The target was an acyl-CoA transferase from a Gammaproteobacteria bacterium.

Target sequence: MKNMFSTSCCTTPEEIRALLERAEDAVPQPRREREKPSVALVLHGPEIDIFAIGNYAKYKDIVDLAAKLDAYGIIDVKMCLSTMRRRGLDDDDVPPFVELVPYGPDEIERLKREGYIYL

Starting minibinder sequence: DVTLKQVKRAGEKFSKVAKSTLDKLENEGLSVSEIERELARLESYKNYFIDLLQRYIEQKKAQ

Folding the sequences together gives this model.
């Protein structure tokens, strides 16, 4: 089963941390190992700043956990290029594991068509 | 599963960032805050590369 979490203007660092921790806990579940959950985290509001390199010292634990989960194929972190441009971020301002997508809302609709379910 | 190609790409990106950091230090007269930002970028690229390499090693051990 594939799951999606879409951020909004009200999404907090604590909510993102909780999502990542839930996704991490799912990995050691024997029955679910054959049905590995795929979580897509689509960042397209002001909370993209949590993943900006300039804020890394403040959000290091969240970013490092996301990087690990991405490297292990547990979560895909996606960031909206349109939002990045509006907030003055370029490609060098985000971590290497973050997938850049043209427009977050379009990516969300694409994921829905692929069978992703909102968490 | 992680592939050797993915690990190699992440390592190459880390190497490029490290070289870029050195070039900036030599040529740009960075402020303390700019140096701290460069360190943050370098650390983020290092961590992801190591994460991928660690996953790759675990896969090889499981085979």
């Amino acid at each position: 089963m594939k799951n999606m979490f879409s951020t909004s203007c009200c999404t907090t660092p604590e909510e993102i941390r909780a999502l990542l921790e839930r996704a991490e806990d799912a990995v050691p579940q024997p029955r679910r190992e054959r049905e590995k959950p795929s979580v897509a985290l689509v960042l397209h509001g002001p909370e993209i700043d949590i993943f900006a390199i300039g804020n890394y010292a403040k959000y290091k634990d969240i970013v490092d956990l996301a990087a690990k989960l991405d490297a292990y194929g547990i979560i895909d972190v996606k960031m909206c290029l349109s939002t990045m441009r509006r907030r003055g971020l370029d490609d060098d301002d985000v971590p290497p594991f973050v997938e850049l997508v043209p427009y977050g809302p379009d990516e969300i609709e694409r994921l829905k068509r692929e069978g992703y379910i909102y968490l | 599963d992680v592939t050797l190609k993915q690990v190699k790409r992440a390592g190459e990106k880390f190497s490029k960032v490290a070289k870029s950091t050195l070039d900036k230090l030599e040529n740009e007269g960075l402020s303390v805050s700019e140096i701290e930002r460069e360190l943050a970028r370098l650390e983020s690229y290092k961590n992801y590369f190591i994460d991928l390499l660690q996953r790759y090693i675990e896969q090889k051990k499981a085979q």

However plausible they seem, the structures and binding effects described here were computed, not measured.

The first variant, L4I/D51Y, was strongly favored by the calculation over the starting design. Binder Asp51 had rested against target Lys68 and hydrogen-bonded to its backbone. Tyr51 gave up that bond but packed against both Lys68 and the neighboring Ala67, suggesting that this helical surface suited a ring better than a carboxylate. Binder position 4 made no lasting target contact in either form, although its contribution was not isolated. The variant became the reference, the design on which further substitutions were made and judged.

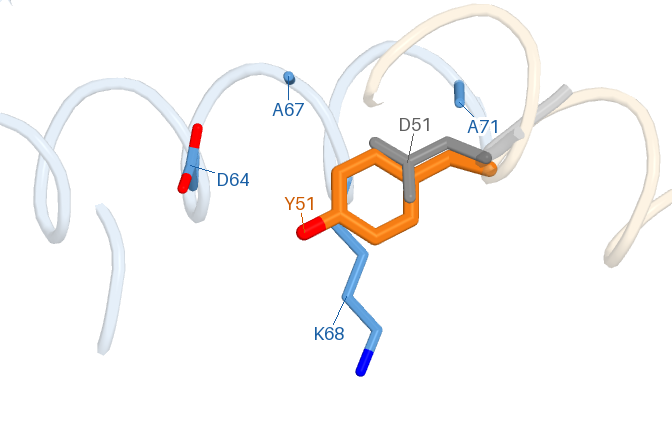
D51Y beside target Asp64, Ala67, Lys68 and Ala71, with the old side chain in gray, the new one in orange and target residues in blue. Each close-up shows one of several predicted models, with close polar atoms joined by dashes; the description keeps to bonds found in a majority of the models.

With S44W, the modelled interaction became stronger. The binder's small Ser44 had only grazed target Ile53, Tyr56, Pro95 and Pro96, whereas Trp44 packed against all of them and reached Ala52, Asp93 and Val94. Filling this largely nonpolar hollow apparently outweighed the loss of the hydrogen bond from binder Asn47 to target Tyr56 and of the contact between binder Tyr48 and target Pro96. Trp44 joined the reference.

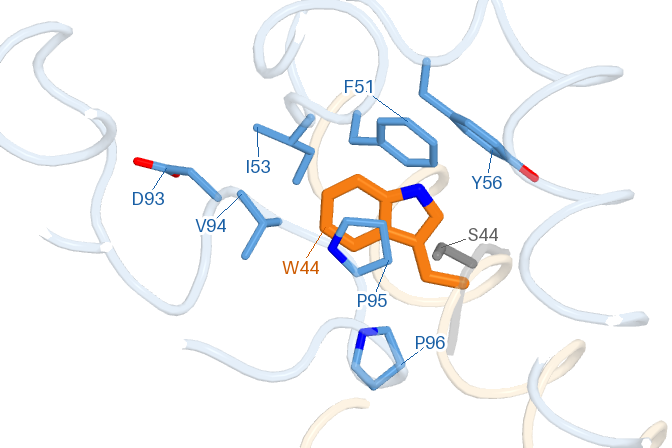
S44W among target Ile53, Tyr56, Val94, Pro95 and Pro96.

A40D ranked far worse and was discarded. Binder Ala40 had packed against target Tyr56, but Asp40 found no steady partner, and the salt bridge from binder Arg37 to target Asp93 also disappeared. A carboxylate, costly to strip of water, was probably a poor match for this aromatic surface.

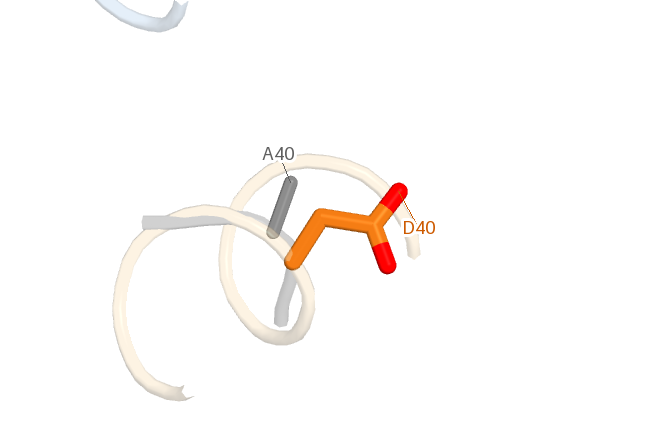
A40D, with the old binder superimposed on the new pose.

The predicted effect of R41N/Y48W was strongly negative. In the reference, binder Arg41 lay against target Ile53 and hydrogen-bonded to the backbone of Asp92. Binder Tyr48 sat among target Ala67, Asp70, Ala71 and Phe97, with a hydrogen bond to Asp70. The variant could not be placed reliably on the target, so neither substitution could be singled out, and both were dropped.

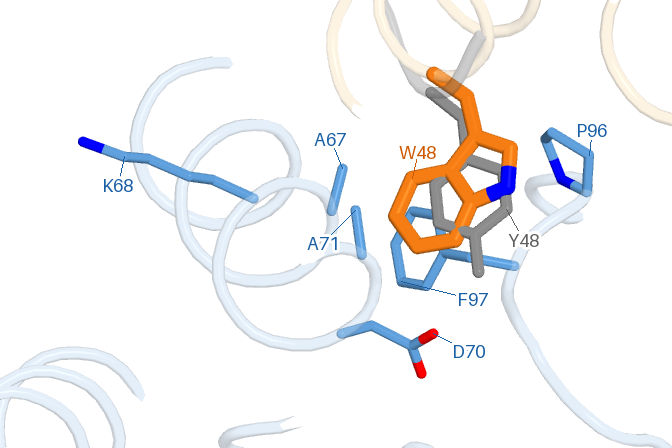
Y48W near target Ala67, Asp70, Ala71 and Phe97, with the variant overlaid on the earlier design's pose.

A62E left the ranking essentially unchanged and was not retained. Near the binder's C-terminus, Ala62 had made no persistent contact, and Glu62 merely brushed target Pro30 and Arg32. Opposite charges meeting so loosely seemed to offer little.

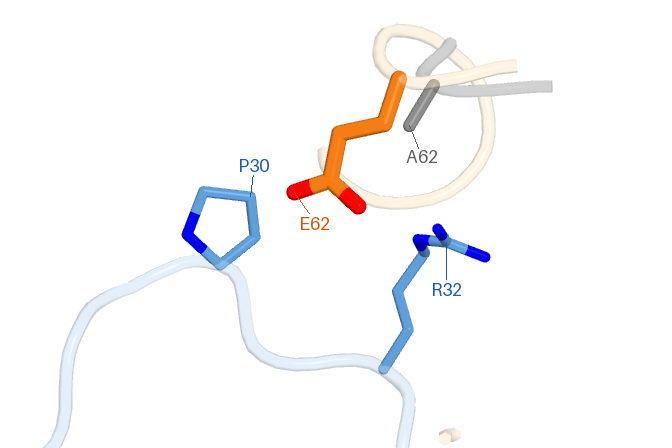
A62E beside target Pro30 and Arg32.

A40Q/W44Y was heavily disfavored by the calculation, and the reference stood. No dependable binding geometry emerged. Tyrosine may have filled the hollow between target Ile53, Tyr56 and Pro95 less completely than binder Trp44, or glutamine may have fitted poorly where binder Ala40 had met target Tyr56.

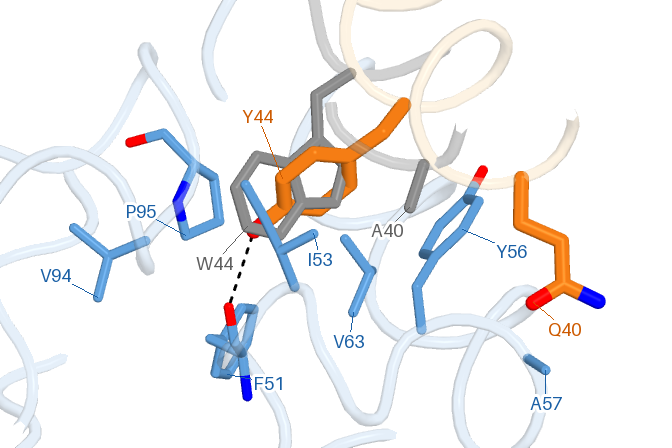
A40Q/W44Y with target Ile53, Tyr56, Ala57, Val94 and Pro95.

For R37F/Y48L, the modelled interaction was much weaker. The substitutions removed both the charge that paired binder Arg37 with target Asp93 and the phenol that linked binder Tyr48 to target Asp70. The resulting pose was too uncertain to show what the nonpolar replacements did, and neither was kept.

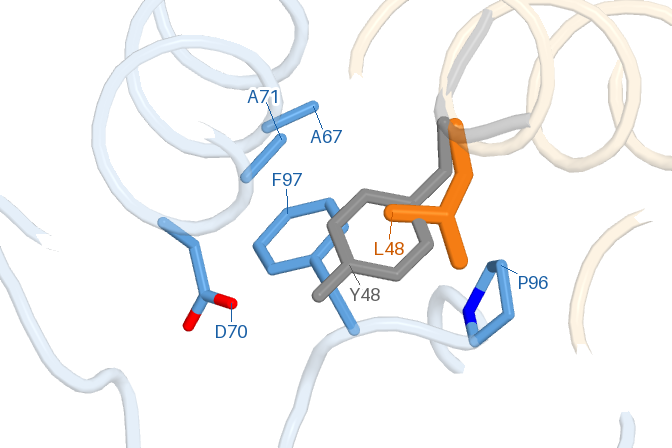
Y48L near target Ala67, Asp70, Ala71 and Phe97, with the variant placed on the earlier design's pose.

W44S/Y51G was computed to be highly unfavorable and was set aside. Binder Ser44 only skimmed target Ile53 and Pro95, while Gly51 had no stable contact. The binder also shifted, so that its Tyr48 regained target Pro96 but lost Ala67 and Asp70, hydrogen bond included. One or both of the removed rings had presumably helped to hold the helix in register.

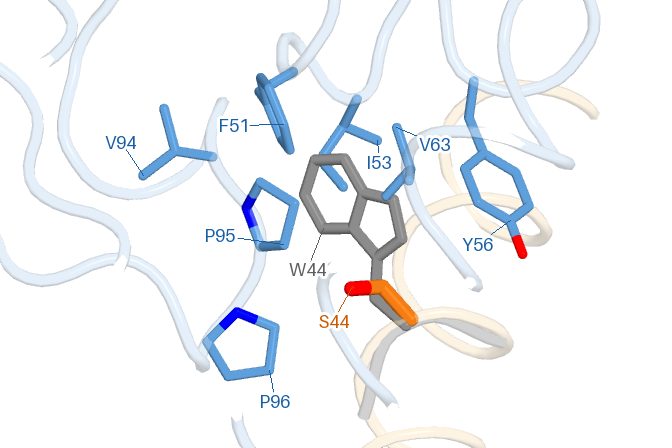
W44S among target Ile53, Tyr56, Pro95 and Pro96.

Y48F/R55K ranked worse, leaving the reference in place. Lacking a hydroxyl, binder Phe48 lost the hydrogen bond to target Asp70 and packed only against Pro96 and Phe97. Binder Lys55 still lay on target Tyr72 but lacked the hydrogen bond that Arg55 had made to the backbone of target Ala71. Each conservative substitution thus removed a directional contact, and either could have caused the decline.

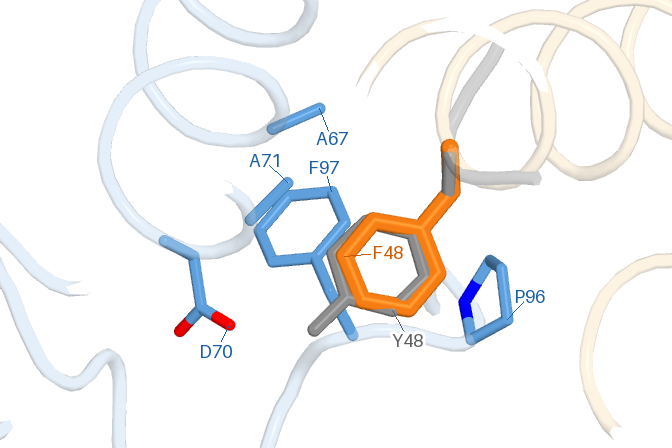
Y48F with target Ala67, Asp70, Ala71, Pro96 and Phe97.

The calculation strongly disfavored R41Y/Y45W, which went no further. Binder Tyr41 preserved the packing against target Ile53 but not arginine's hydrogen bond to the Asp92 backbone. Binder Trp45 touched target Pro96, just as Tyr45 had. Elsewhere, packing was lost between binder Trp44 and target Ala52 and between binder Tyr48 and target Asp70, suggesting that the new rings unsettled their neighbors without gaining partners.

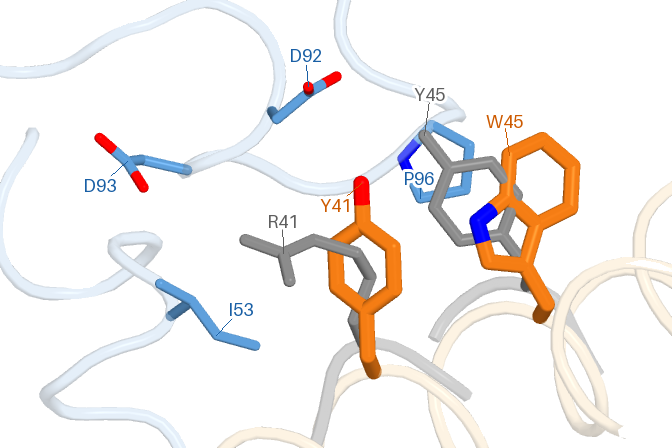
R41Y/Y45W beside target Ile53, Asp92, Asp93 and Pro96.

E43I/Y51F had a negative predicted effect and was not adopted. Binder Ile43 lay against target Tyr56 as Glu43 had, and binder Phe51 retained target Ala67 and Lys68. Binder Arg41 gained a salt bridge to target Asp93, while binder Tyr48 lost touch with target Ala67. These mixed changes did not clearly explain the result.

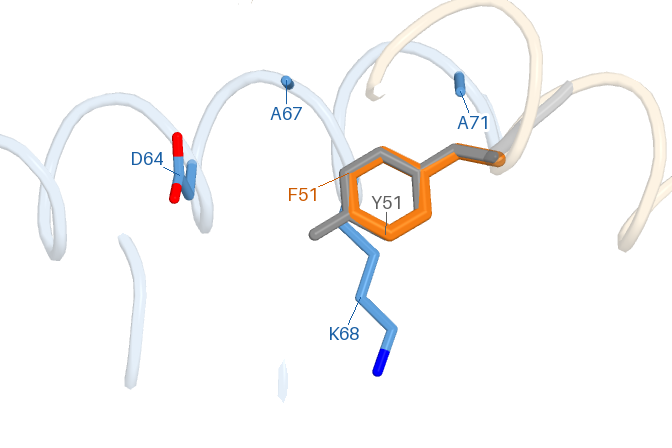
Y51F beside target Asp64, Ala67, Lys68 and Ala71.

G29D/A40H was computed to be favorable, and both substitutions entered the reference. Where binder Ala40 had reached only target Tyr56, His40 spanned Tyr56 and Ile53. A flat, mostly uncharged imidazole could plausibly cover this patch without the penalty inferred for aspartate. Position 29, in a binder loop, had no steady target contact before or after, but an indirect contribution could not be excluded.

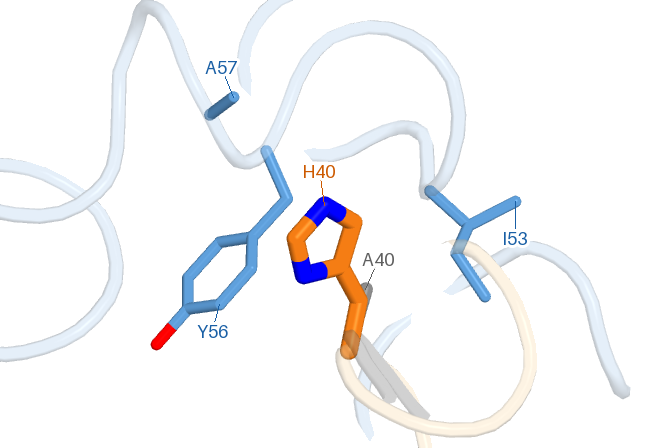
A40H with target Ile53, Tyr56 and Ala57.

The predicted effect of D1Q was about neutral, so Asp1 remained. This N-terminal binder residue had no regular partner, and Gln1 made only glancing contact with target Arg32, apparently too little to matter.

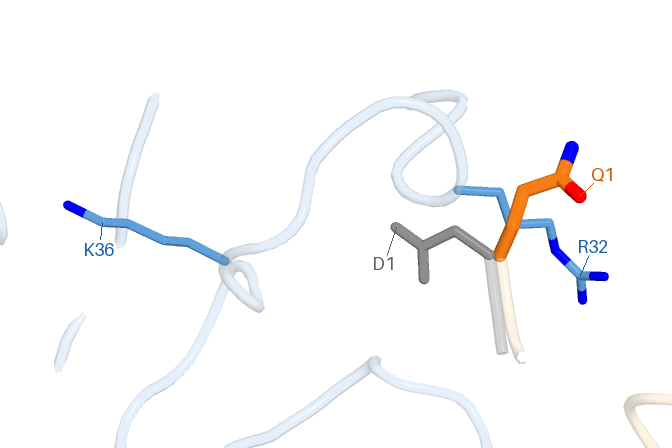
D1Q near target Arg32 and Lys36.

D1E/N47W made the modelled interaction far weaker and was rejected. Binder Asn47 had hydrogen-bonded to target Asp64, whereas the variant had no trustworthy pose. Crowding by an indole in the middle of the interface seemed a likelier cause than the mild change at the binder's terminus, though the two were not tested separately.

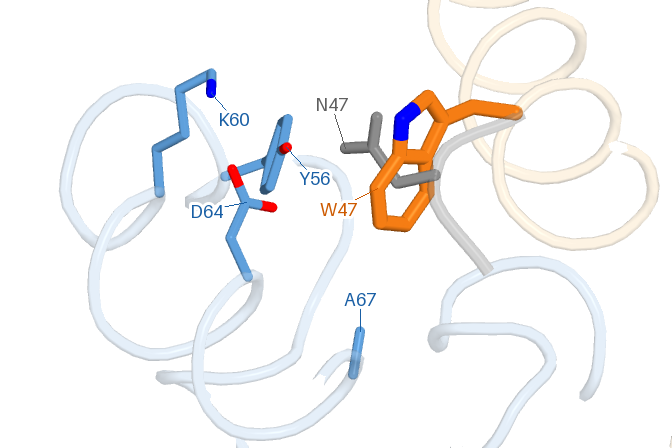
N47W among target Tyr56, Lys60, Asp64 and Ala67.

E43I on its own ranked about level with the reference and was not carried forward. Either binder side chain packed against target Tyr56, so the charge appeared dispensable. By inference, the earlier decline with E43I/Y51F owed more to the loss of the binder's Tyr51 hydroxyl, although the reference had since changed and no hydrogen bond from that group to the target was seen.

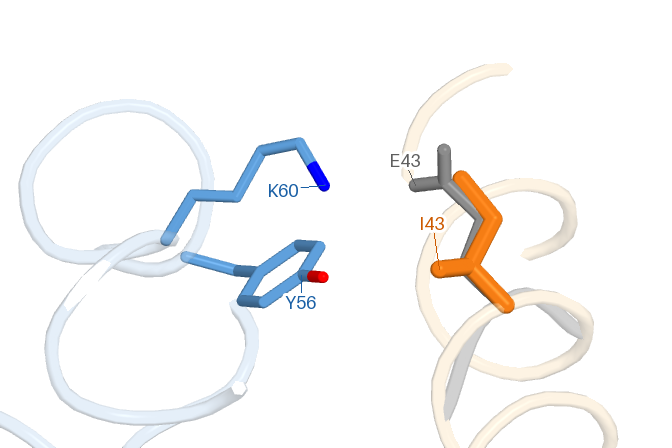
E43I beside target Tyr56 and Lys60.

R37F alone was sharply disfavored by the calculation. Binder Arg37 had combined packing against target Ile53 with a salt bridge to Asp93, and with phenylalanine no reliable pose was found. A ring could supply nonpolar surface but no complementary charge, which probably explained the loss. This substitution might also have sufficed to account for the result of R37F/Y48L. Arg37 was retained.

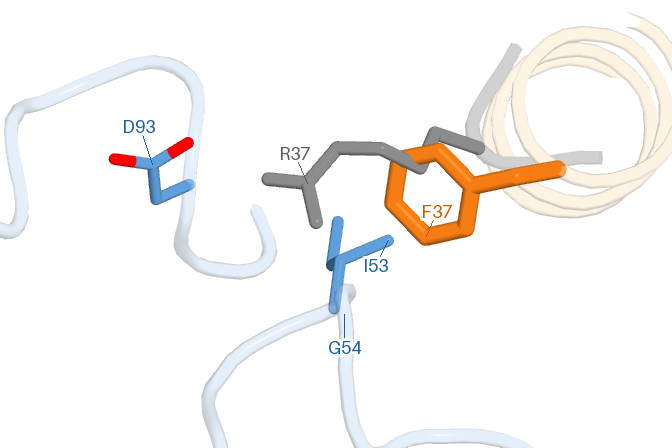
R37F with target Ile53, Gly54 and Asp93.

The best design overall carried L4I/G29D/A40H/S44W/D51Y. It ranked far better than the starting design and had a confidently predicted interface, formed by its second helix.

Final sequence: DVTIKQVKRAGEKFSKVAKSTLDKLENEDLSVSEIERELHRLEWYKNYFIYLLQRYIEQKKAQ

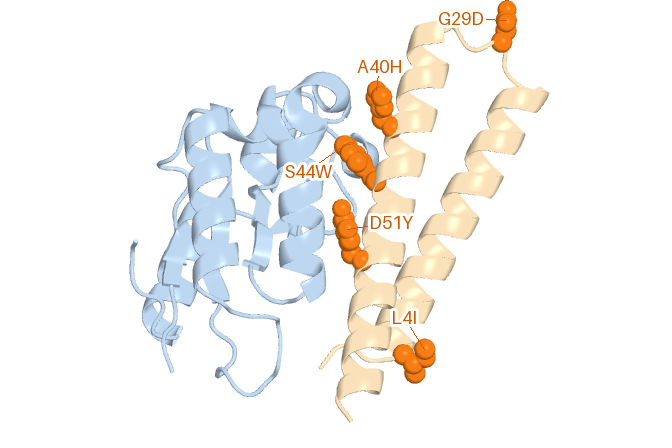
The final complex, with the target in pale blue, the binder in pale orange and the side chains that differ from the start as orange spheres.

Taken together, the predictions favored a binder helix that laid aromatic side chains on the target's nonpolar patches. The clearest case was tryptophan at position 44, between target Ile53, Tyr56 and the loop bearing Pro95 and Pro96. Paired substitutions also supported tyrosine at binder position 51 against target Ala67 and Lys68, histidine at 40 against target Ile53 and Tyr56, and tyrosine at 48 with its hydroxyl directed to target Asp70.

Around these rings, the predictions favored specific polar partners, most clearly binder Arg37 for target Asp93. Less direct evidence supported binder Arg41 and Arg55 for the target backbone, and the compact binder Asn47 for target Asp64. Binder position 43 and the chain ends tolerated the single substitutions tried. The changes to avoid, on the computed evidence, were aspartate at 40, phenylalanine at 37 and, more tentatively, smaller side chains at 44 and 51 or extra bulk gained at the expense of an existing hydrogen bond at 41, 47 or 48.